A phenylalanine at the very start of a helix marked the binding site on the target, an HTH arsR-type domain-containing protein. The rest of the site was largely helical and rich in nonpolar side chains, with charged and polar ones among them.

Target sequence: MFRLLIKVGPEGMLAGEIGDALGVKQNTMSANLSVLTHAGLIRNLREGRSIRYFADMDGVRVLLQFLMEDCCGGRKEMCQPIIEEIACAC

The starting design was a 70-residue minibinder: HHPPGGMSPEEIEALLERFRPRIRLFLIRELMAALGLSEAEAERRVEEAGLVDEIAEYFVERVARYPANQ

Predicted structure:
Amino acid sequence: MFRLLIKVGPEGMLAGEIGDALGVKQNTMSANLSVLTHAGLIRNLREGRSIRYFADMDGVRVLLQFLMEDCCGGRKEMCQPIIEEIACAC
Amino acid sequence: HHPPGGMSPEEIEALLERFRPRIRLFLIRELMAALGLSEAEAERRVEEAGLVDEIAEYFVERVARYPANQ
């Protein structure tokens, strides 16, 4: 579901559309959307009776920075391509 | 298979193993801050959601393929 919302881009998806596309149960979908939303990796927008979700690339960038500081063991060369890709996407 | 310009399959696995615990920790901390959950409650939610592997694969896949262009 995280990768799906990134792929869809700025238009996002309604909660029902996400559930239909992934074939997941309501409670599993709610758990995933809650984690992603509160971790800042996706955002939502209320559209009348519906809620639309989309990737939050600022939040994705924050997670990337967290990964790069420790996962490379101080060797930023291994992580440099992903840093450049995300930085250029803005 | 499409080897990246700078990463072998072994390096990809190593990066996944390093990213998974970092992503898990990030999600737990963000849930605690956003929802006021205890660490145990946040861990349970992260475990139930099962998102860590998907997120790790996303970032590693981009690293593995970035120099080769998708």
């Amino acid at each position: 579901m995280f990768r799906l919302l990134i792929k869809v881009g700025p238009e996002g998806m309604l909660a029902g559309e996400i559930g239909d596309a992934l074939g997941v149960k309501q409670n599993t979908m709610s758990a995933n959307l809650s984690v992603l939303t509160h971790a800042g990796l996706i955002r939502n927008l209320r559209e009348g009776r519906s809620i639309r979700y989309f990737a939050d690339m600022d939040g994705v960038r924050v997670l990337l920075q967290f990964l790069m500081e420790d996962c490379c063991g101080g060797r930023k060369e291994m992580c440099q391509p992903i840093i450049e890709e995300i930085a250029c996407a803005c | 298979h499409h080897p990246p310009g700078g990463m072998s399959p072994e390096e990809i696995e190593a990066l996944l193993e390093r990213f998974r615990p970092r992503i898990r920790l990030f999600l737990i901390r963000e849930l605690m801050a956003a929802l006021g959950l205890s660490e145990a409650e946040a861990e349970r939610r992260v475990e139930e959601a099962g998102l860590v592997d998907e997120i790790a694969e996303y970032f590693v896949e981009r690293v593995a393929r970035y120099p080769a262009n998708q």

All structures and effects on binding described here were computed, and none was measured. The binder's first helix lay against the target's V35, H38 and A39 and the stretch from V62 to C71. Its second helix touched N32 and V35, and its third ran from the target's F2 and R3 to P81 and I82. Each mutant carried one swap in the binder and was compared with the parent, the best design up to that point.

## Mutant F26Q

Replacing F26 in the first helix with glutamine lowered computed binding. The ring had rested against the target's V62, L63 and F66. Glutamine lost V62, and binder residues F19, L27 and V63 also gave up contacts. A polar amide was probably a poor match for this oily patch.

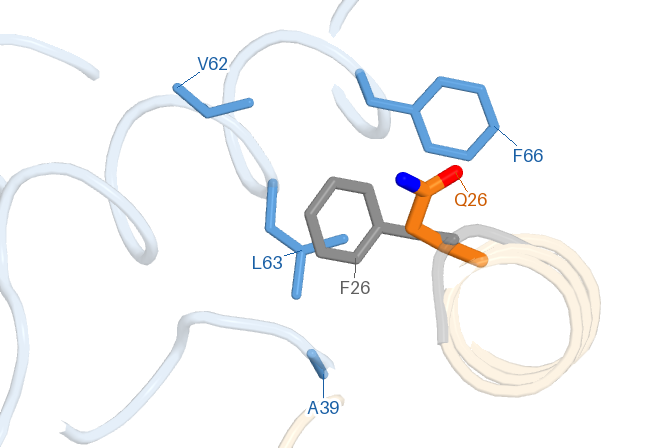
F26Q is shown with the old side chain in gray, the new one in orange, and the target's A39, V62, L63 and F66 in blue. These views use one predicted model apiece and draw its polar contacts as dashes; the text counts only contacts that most of the models share.

## Mutant I23T

The calculation favored I23T, also in the first helix. Isoleucine had leaned on the target's L67, which the smaller threonine only grazed. Elsewhere, binder R22 gained a salt bridge to the target's E69, and binder F59 traded the target's I86 for F2. The smaller side chain may have let the helices settle differently, since its own contacts did not explain the gain. This mutant became the parent.

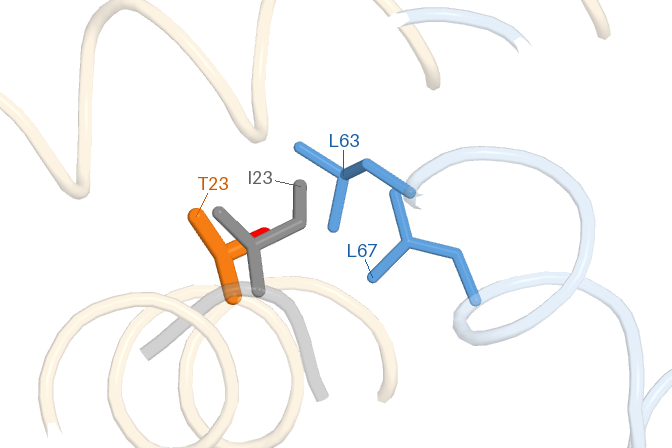
I23T is shown near the target's L63 and L67.

## Mutant F59L

F59L, in the third helix, left computed binding about the same. Phenylalanine had reached the target's F2, V60, L63, L64 and L67. Leucine retained only L63 and L64, and binder R22 lost its salt bridge to the target's D70. A smaller nonpolar group apparently sufficed, but the parent was kept.

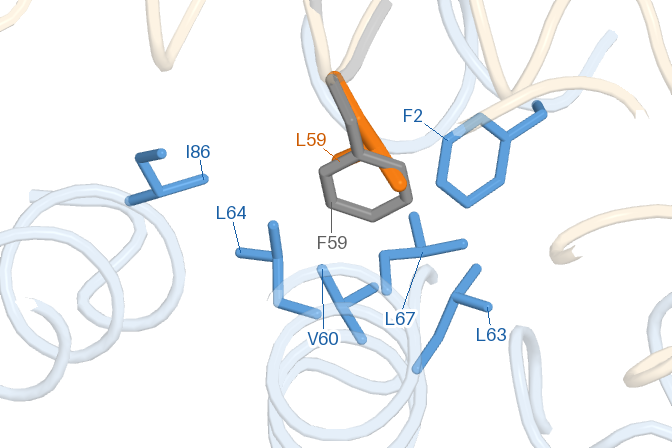
F59L is shown among the target's F2, V60, L63, L64, L67 and I86.

## Mutant A49L

Computed binding went down with A49L in the second helix. Alanine had sat against the target's N32 and V35, and leucine added A31. Binder F59 regained the target's I86, but binder L27 came away from V35. The extra bulk may have crowded a place where the chains were already close.

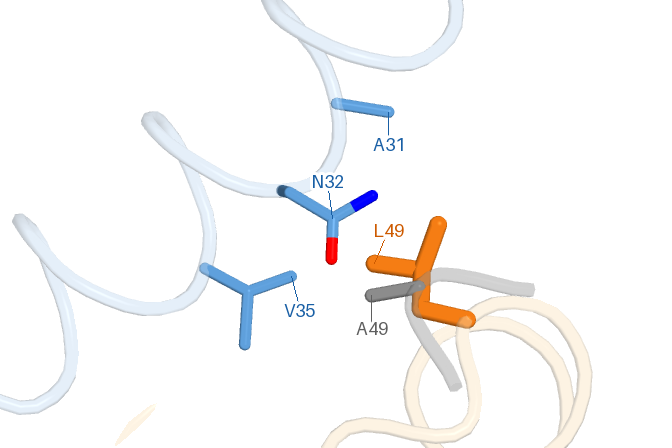
A49L is shown beside the target's A31, N32 and V35.

## Mutant F26M

Methionine at binder position 26 was disfavored by the calculation. Like glutamine, it kept the target's L63 and F66 but missed V62, and binder F19 again lost the target's C71. Because methionine is nonpolar, polarity alone could not explain both results. The breadth and rigidity of the ring probably mattered.

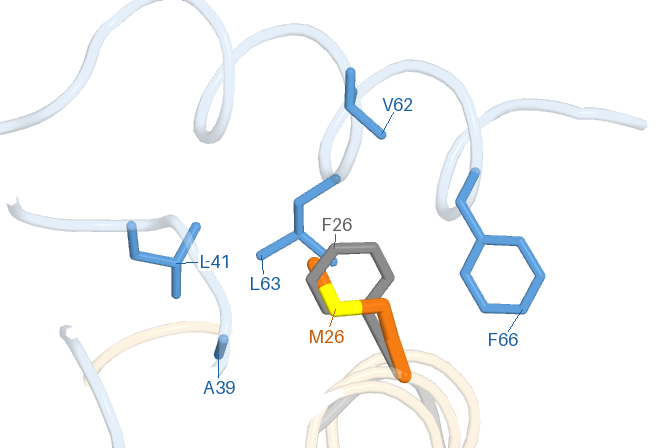
F26M is shown with the target's A39, L41, V62, L63 and F66.

## Mutant F59R

With F59R, computed binding fell sharply. No reliable arrangement of the complex emerged, so the arginine's contacts could not be read. Phenylalanine had been surrounded by nonpolar target side chains, and burying a positive charge there without a partner would be expected to cost far more than shrinking to leucine.

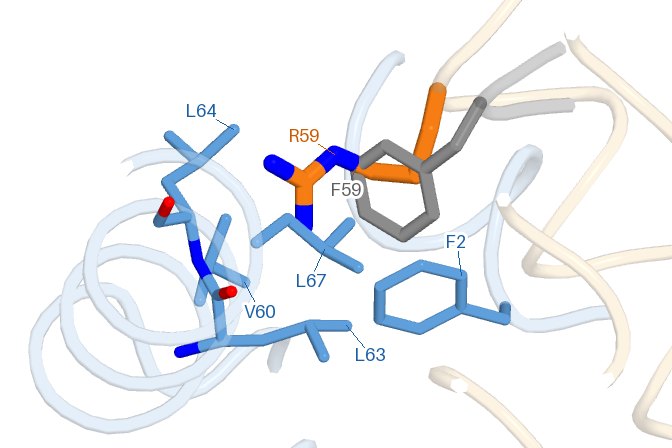
F59R is shown with the target's F2, V60, L63, L64 and L67.

## Mutant I55Y

The calculation strongly disfavored I55Y in the third helix. Isoleucine had touched the target's F2, and tyrosine extended to L36 and L41 as well. However, binder E54 lost its packing against F2, and binder R22 lost the target's L67 and E69. The large ring may have wedged the surfaces out of register.

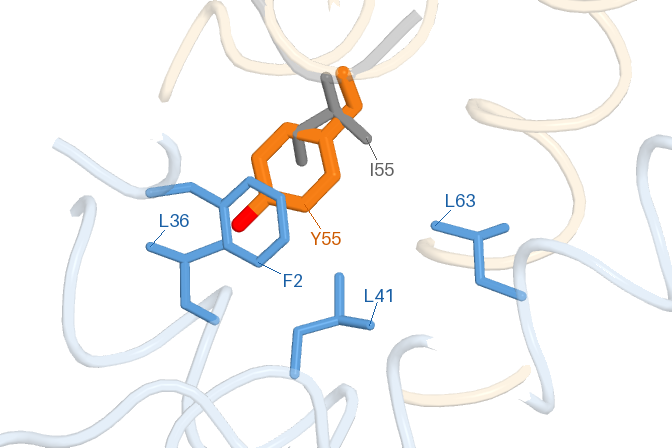
I55Y is shown among the target's F2, L36, L41 and L63.

## Mutant F19V

Swapping F19 in the first helix for valine brought computed binding down. In the parent, the ring spanned the target's L67, M68 and C71, whereas valine reached only L67. Contacts shifted elsewhere, including a new salt bridge from binder R62 to the target's E85 and a lost one from binder R22 to E69. Valine was probably too short to cover this surface.

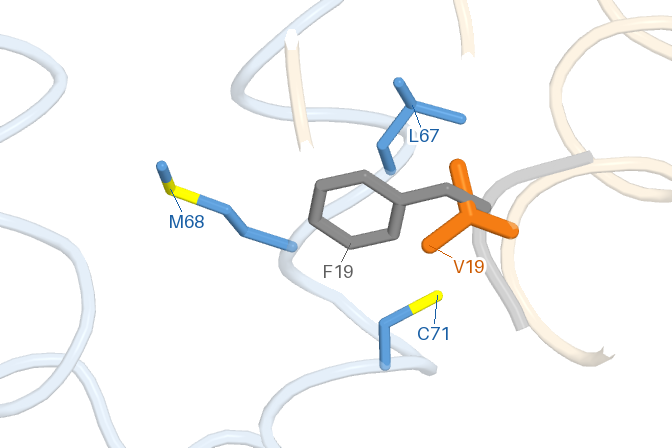
F19V is shown against the target's L67, M68 and C71.

## Mutant L35Y

L35Y, in the first helix, was disfavored. Leucine had lain against the target's H38. Tyrosine preserved that contact and added hydrogen bonds to the target's S34 and H38, so the contacts did not account for the decline. Such bonds may gain little when they merely replace bonds to water.

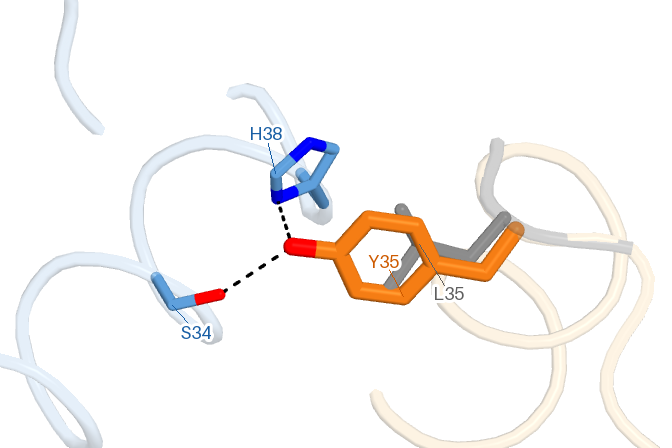
L35Y is shown beside the target's S34 and H38.

## Mutant F19W

The calculation was essentially indifferent to F19W. Tryptophan covered the target's L67, M68 and C71, as phenylalanine had, and hydrogen-bonded to the L67 backbone, while binder R22 slipped off L67. Set beside the valine result, this suggested that either large ring gave enough coverage. The parent was retained.

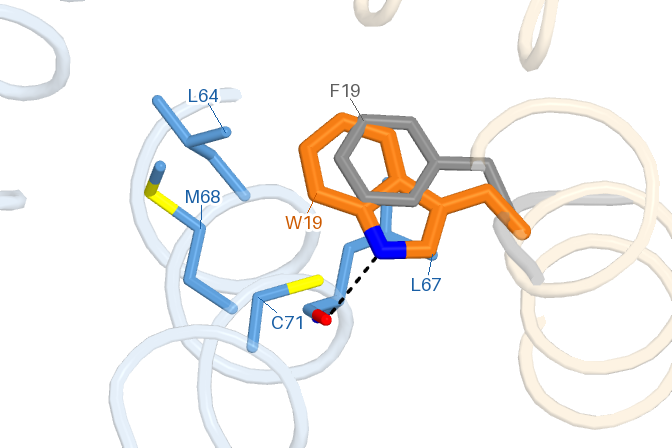
F19W is shown with the target's L64, L67, M68 and C71.

## Mutant E54A

Computed binding dropped when E54 in the third helix became alanine. Glutamate had hydrogen-bonded to the backbone of the target's M1, F2 and R3 and nestled against the latter two. Alanine merely brushed R3. Backbone NH groups at the start of a helix lack partners within it, so the carboxylate had probably served as a cap.

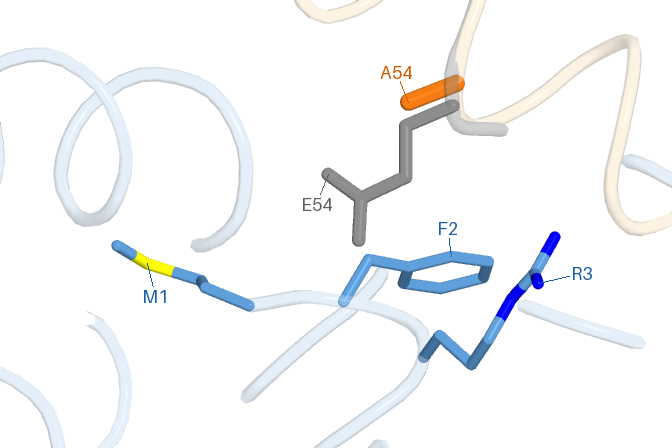
E54A is shown at the target's M1, F2 and R3.

## Mutant L51M

L51M, in the third helix, made little difference to computed binding. Leucine had contacted the target's N32, V35 and L36, and methionine kept all but V35. Similar size and nonpolar character seemed to be enough, and the swap was not carried forward.

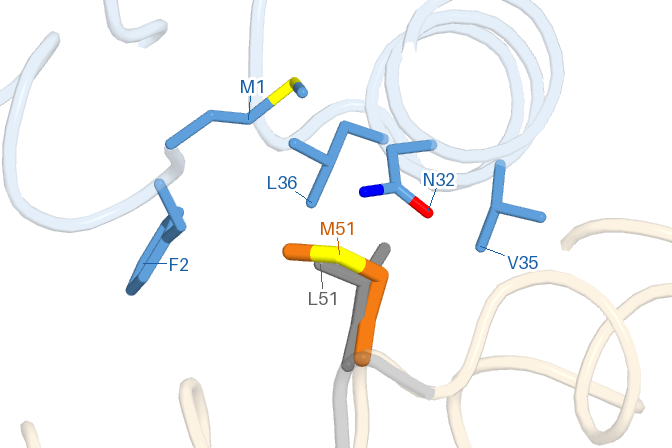
L51M is shown with the target's M1, F2, N32, V35 and L36.

## Mutant F59Y

Tyrosine at binder position 59 was neither favored nor disfavored. It kept the phenylalanine's contacts and added a hydrogen bond to the backbone of the target's V60, while binder R22 lost the target's L67. The pocket thus appeared to accept uncharged, mostly nonpolar groups, including a hydroxyl that found a partner. The parent stayed.

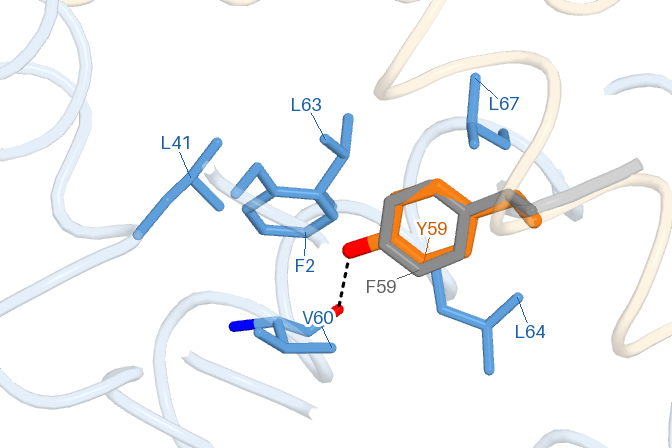
F59Y is shown among the target's F2, L41, V60, L63, L64 and L67.

## Mutant E61D

Computed binding held steady with E61D in the third helix. Both acids formed a salt bridge with the target's R3, whose long, flexible side chain could presumably adjust to the shorter aspartate. Glutamate was kept.

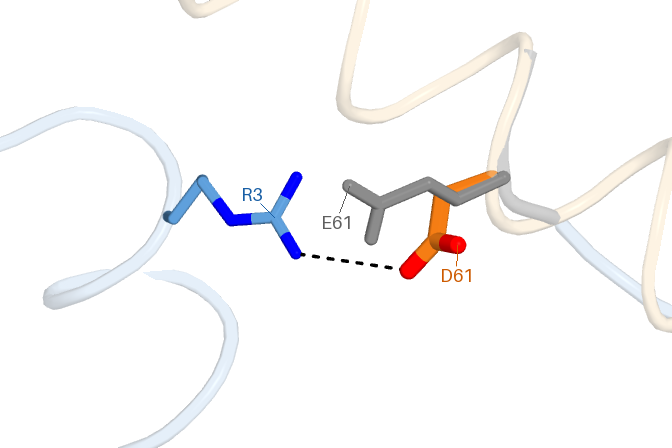
E61D is shown opposite the target's R3.

## Mutant P67F

Computed binding went up with P67F at the end of the third helix. Proline had made no lasting contact, whereas phenylalanine lay against the target's I82. Binder F59 also regained the target's I86, although binder F19 lost C71. The ring probably extended the nonpolar interface, and removing proline may have helped the helix too. This mutant became the parent.

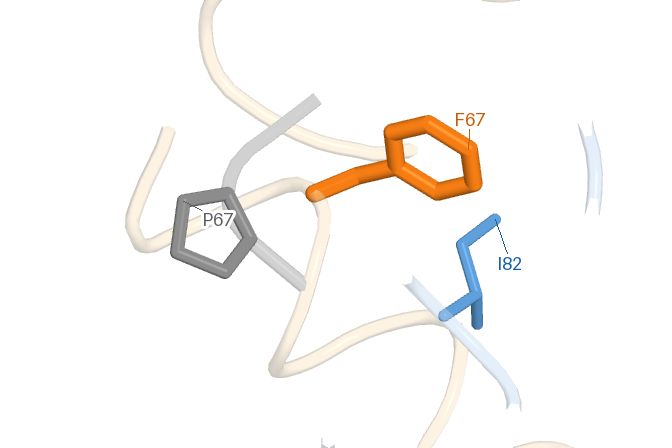
P67F is shown next to the target's I82.

## Mutant E30K

E30K, in the first helix, had no appreciable effect on computed binding. Glutamate and lysine both touched the target's A39. Since the charge could be reversed, the contact probably relied on the hydrocarbon stem that they share. The parent was unchanged.

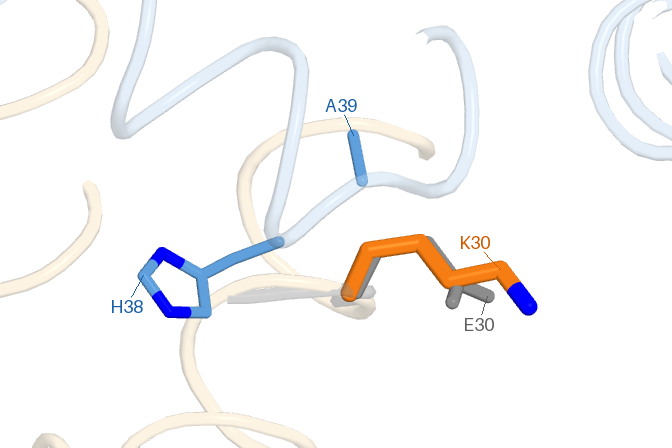
E30K is shown near the target's H38 and A39.

## Mutant R22K

The calculation rated R22K, in the first helix, about level with the parent. Like arginine, lysine hydrogen-bonded to the backbone of the target's F66, lay along F66 and L67, and paired with D70. Only the salt bridge to E69 disappeared, which suggested that it was dispensable. Arginine was retained.

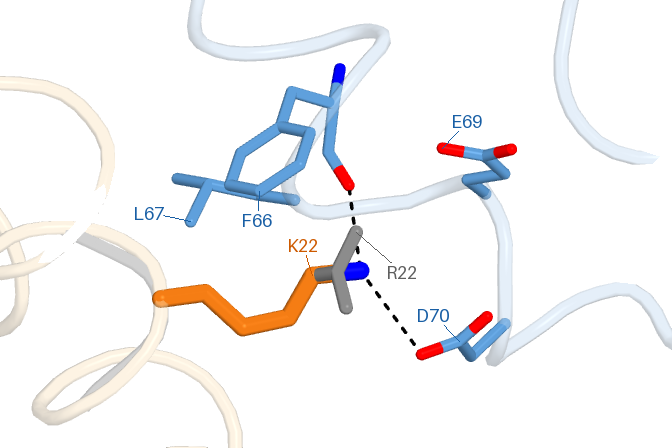
R22K is shown with the target's F66, L67, E69 and D70.

## The final design

The best design carried I23T and P67F. It was strongly favored over the start by the calculation, and its interface was predicted with confidence.

Final sequence: HHPPGGMSPEEIEALLERFRPRTRLFLIRELMAALGLSEAEAERRVEEAGLVDEIAEYFVERVARYFANQ

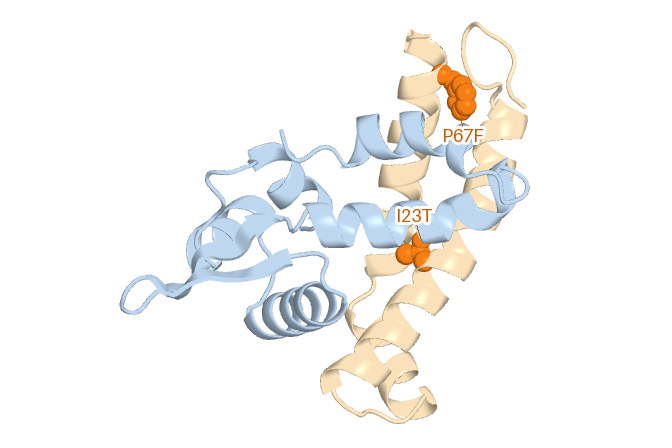
The final complex is shown with the target in pale blue, the binder in pale orange, and the side chains that differ from the start as orange spheres.

The predictions favored a nonpolar core, with binder F26 against the target's V62, L63 and F66, a large ring at binder position 19 over the target's L67, and phenylalanine, tyrosine or leucine at binder position 59 beside the target's L63 and L64. They also favored phenylalanine at binder position 67 to cover the target's I82, and threonine over isoleucine at binder position 23.

Among the polar contacts, they favored keeping binder E54 on the backbone at the target's N-terminus. Either acid served at binder position 61 opposite the target's R3, as did lysine or arginine at binder position 22 opposite the target's D70. Binder position 30 accepted either charge, and position 51 took leucine or methionine.

The changes to avoid, by these predictions, were above all arginine at binder position 59 and tyrosine at 55, followed by loss of the ring at 19 or 26, alanine at 54, leucine at 49 and tyrosine at 35. Larger side chains often added contacts without raising computed binding, and the one enlargement that helped came at a position that had lacked a steady contact with the target.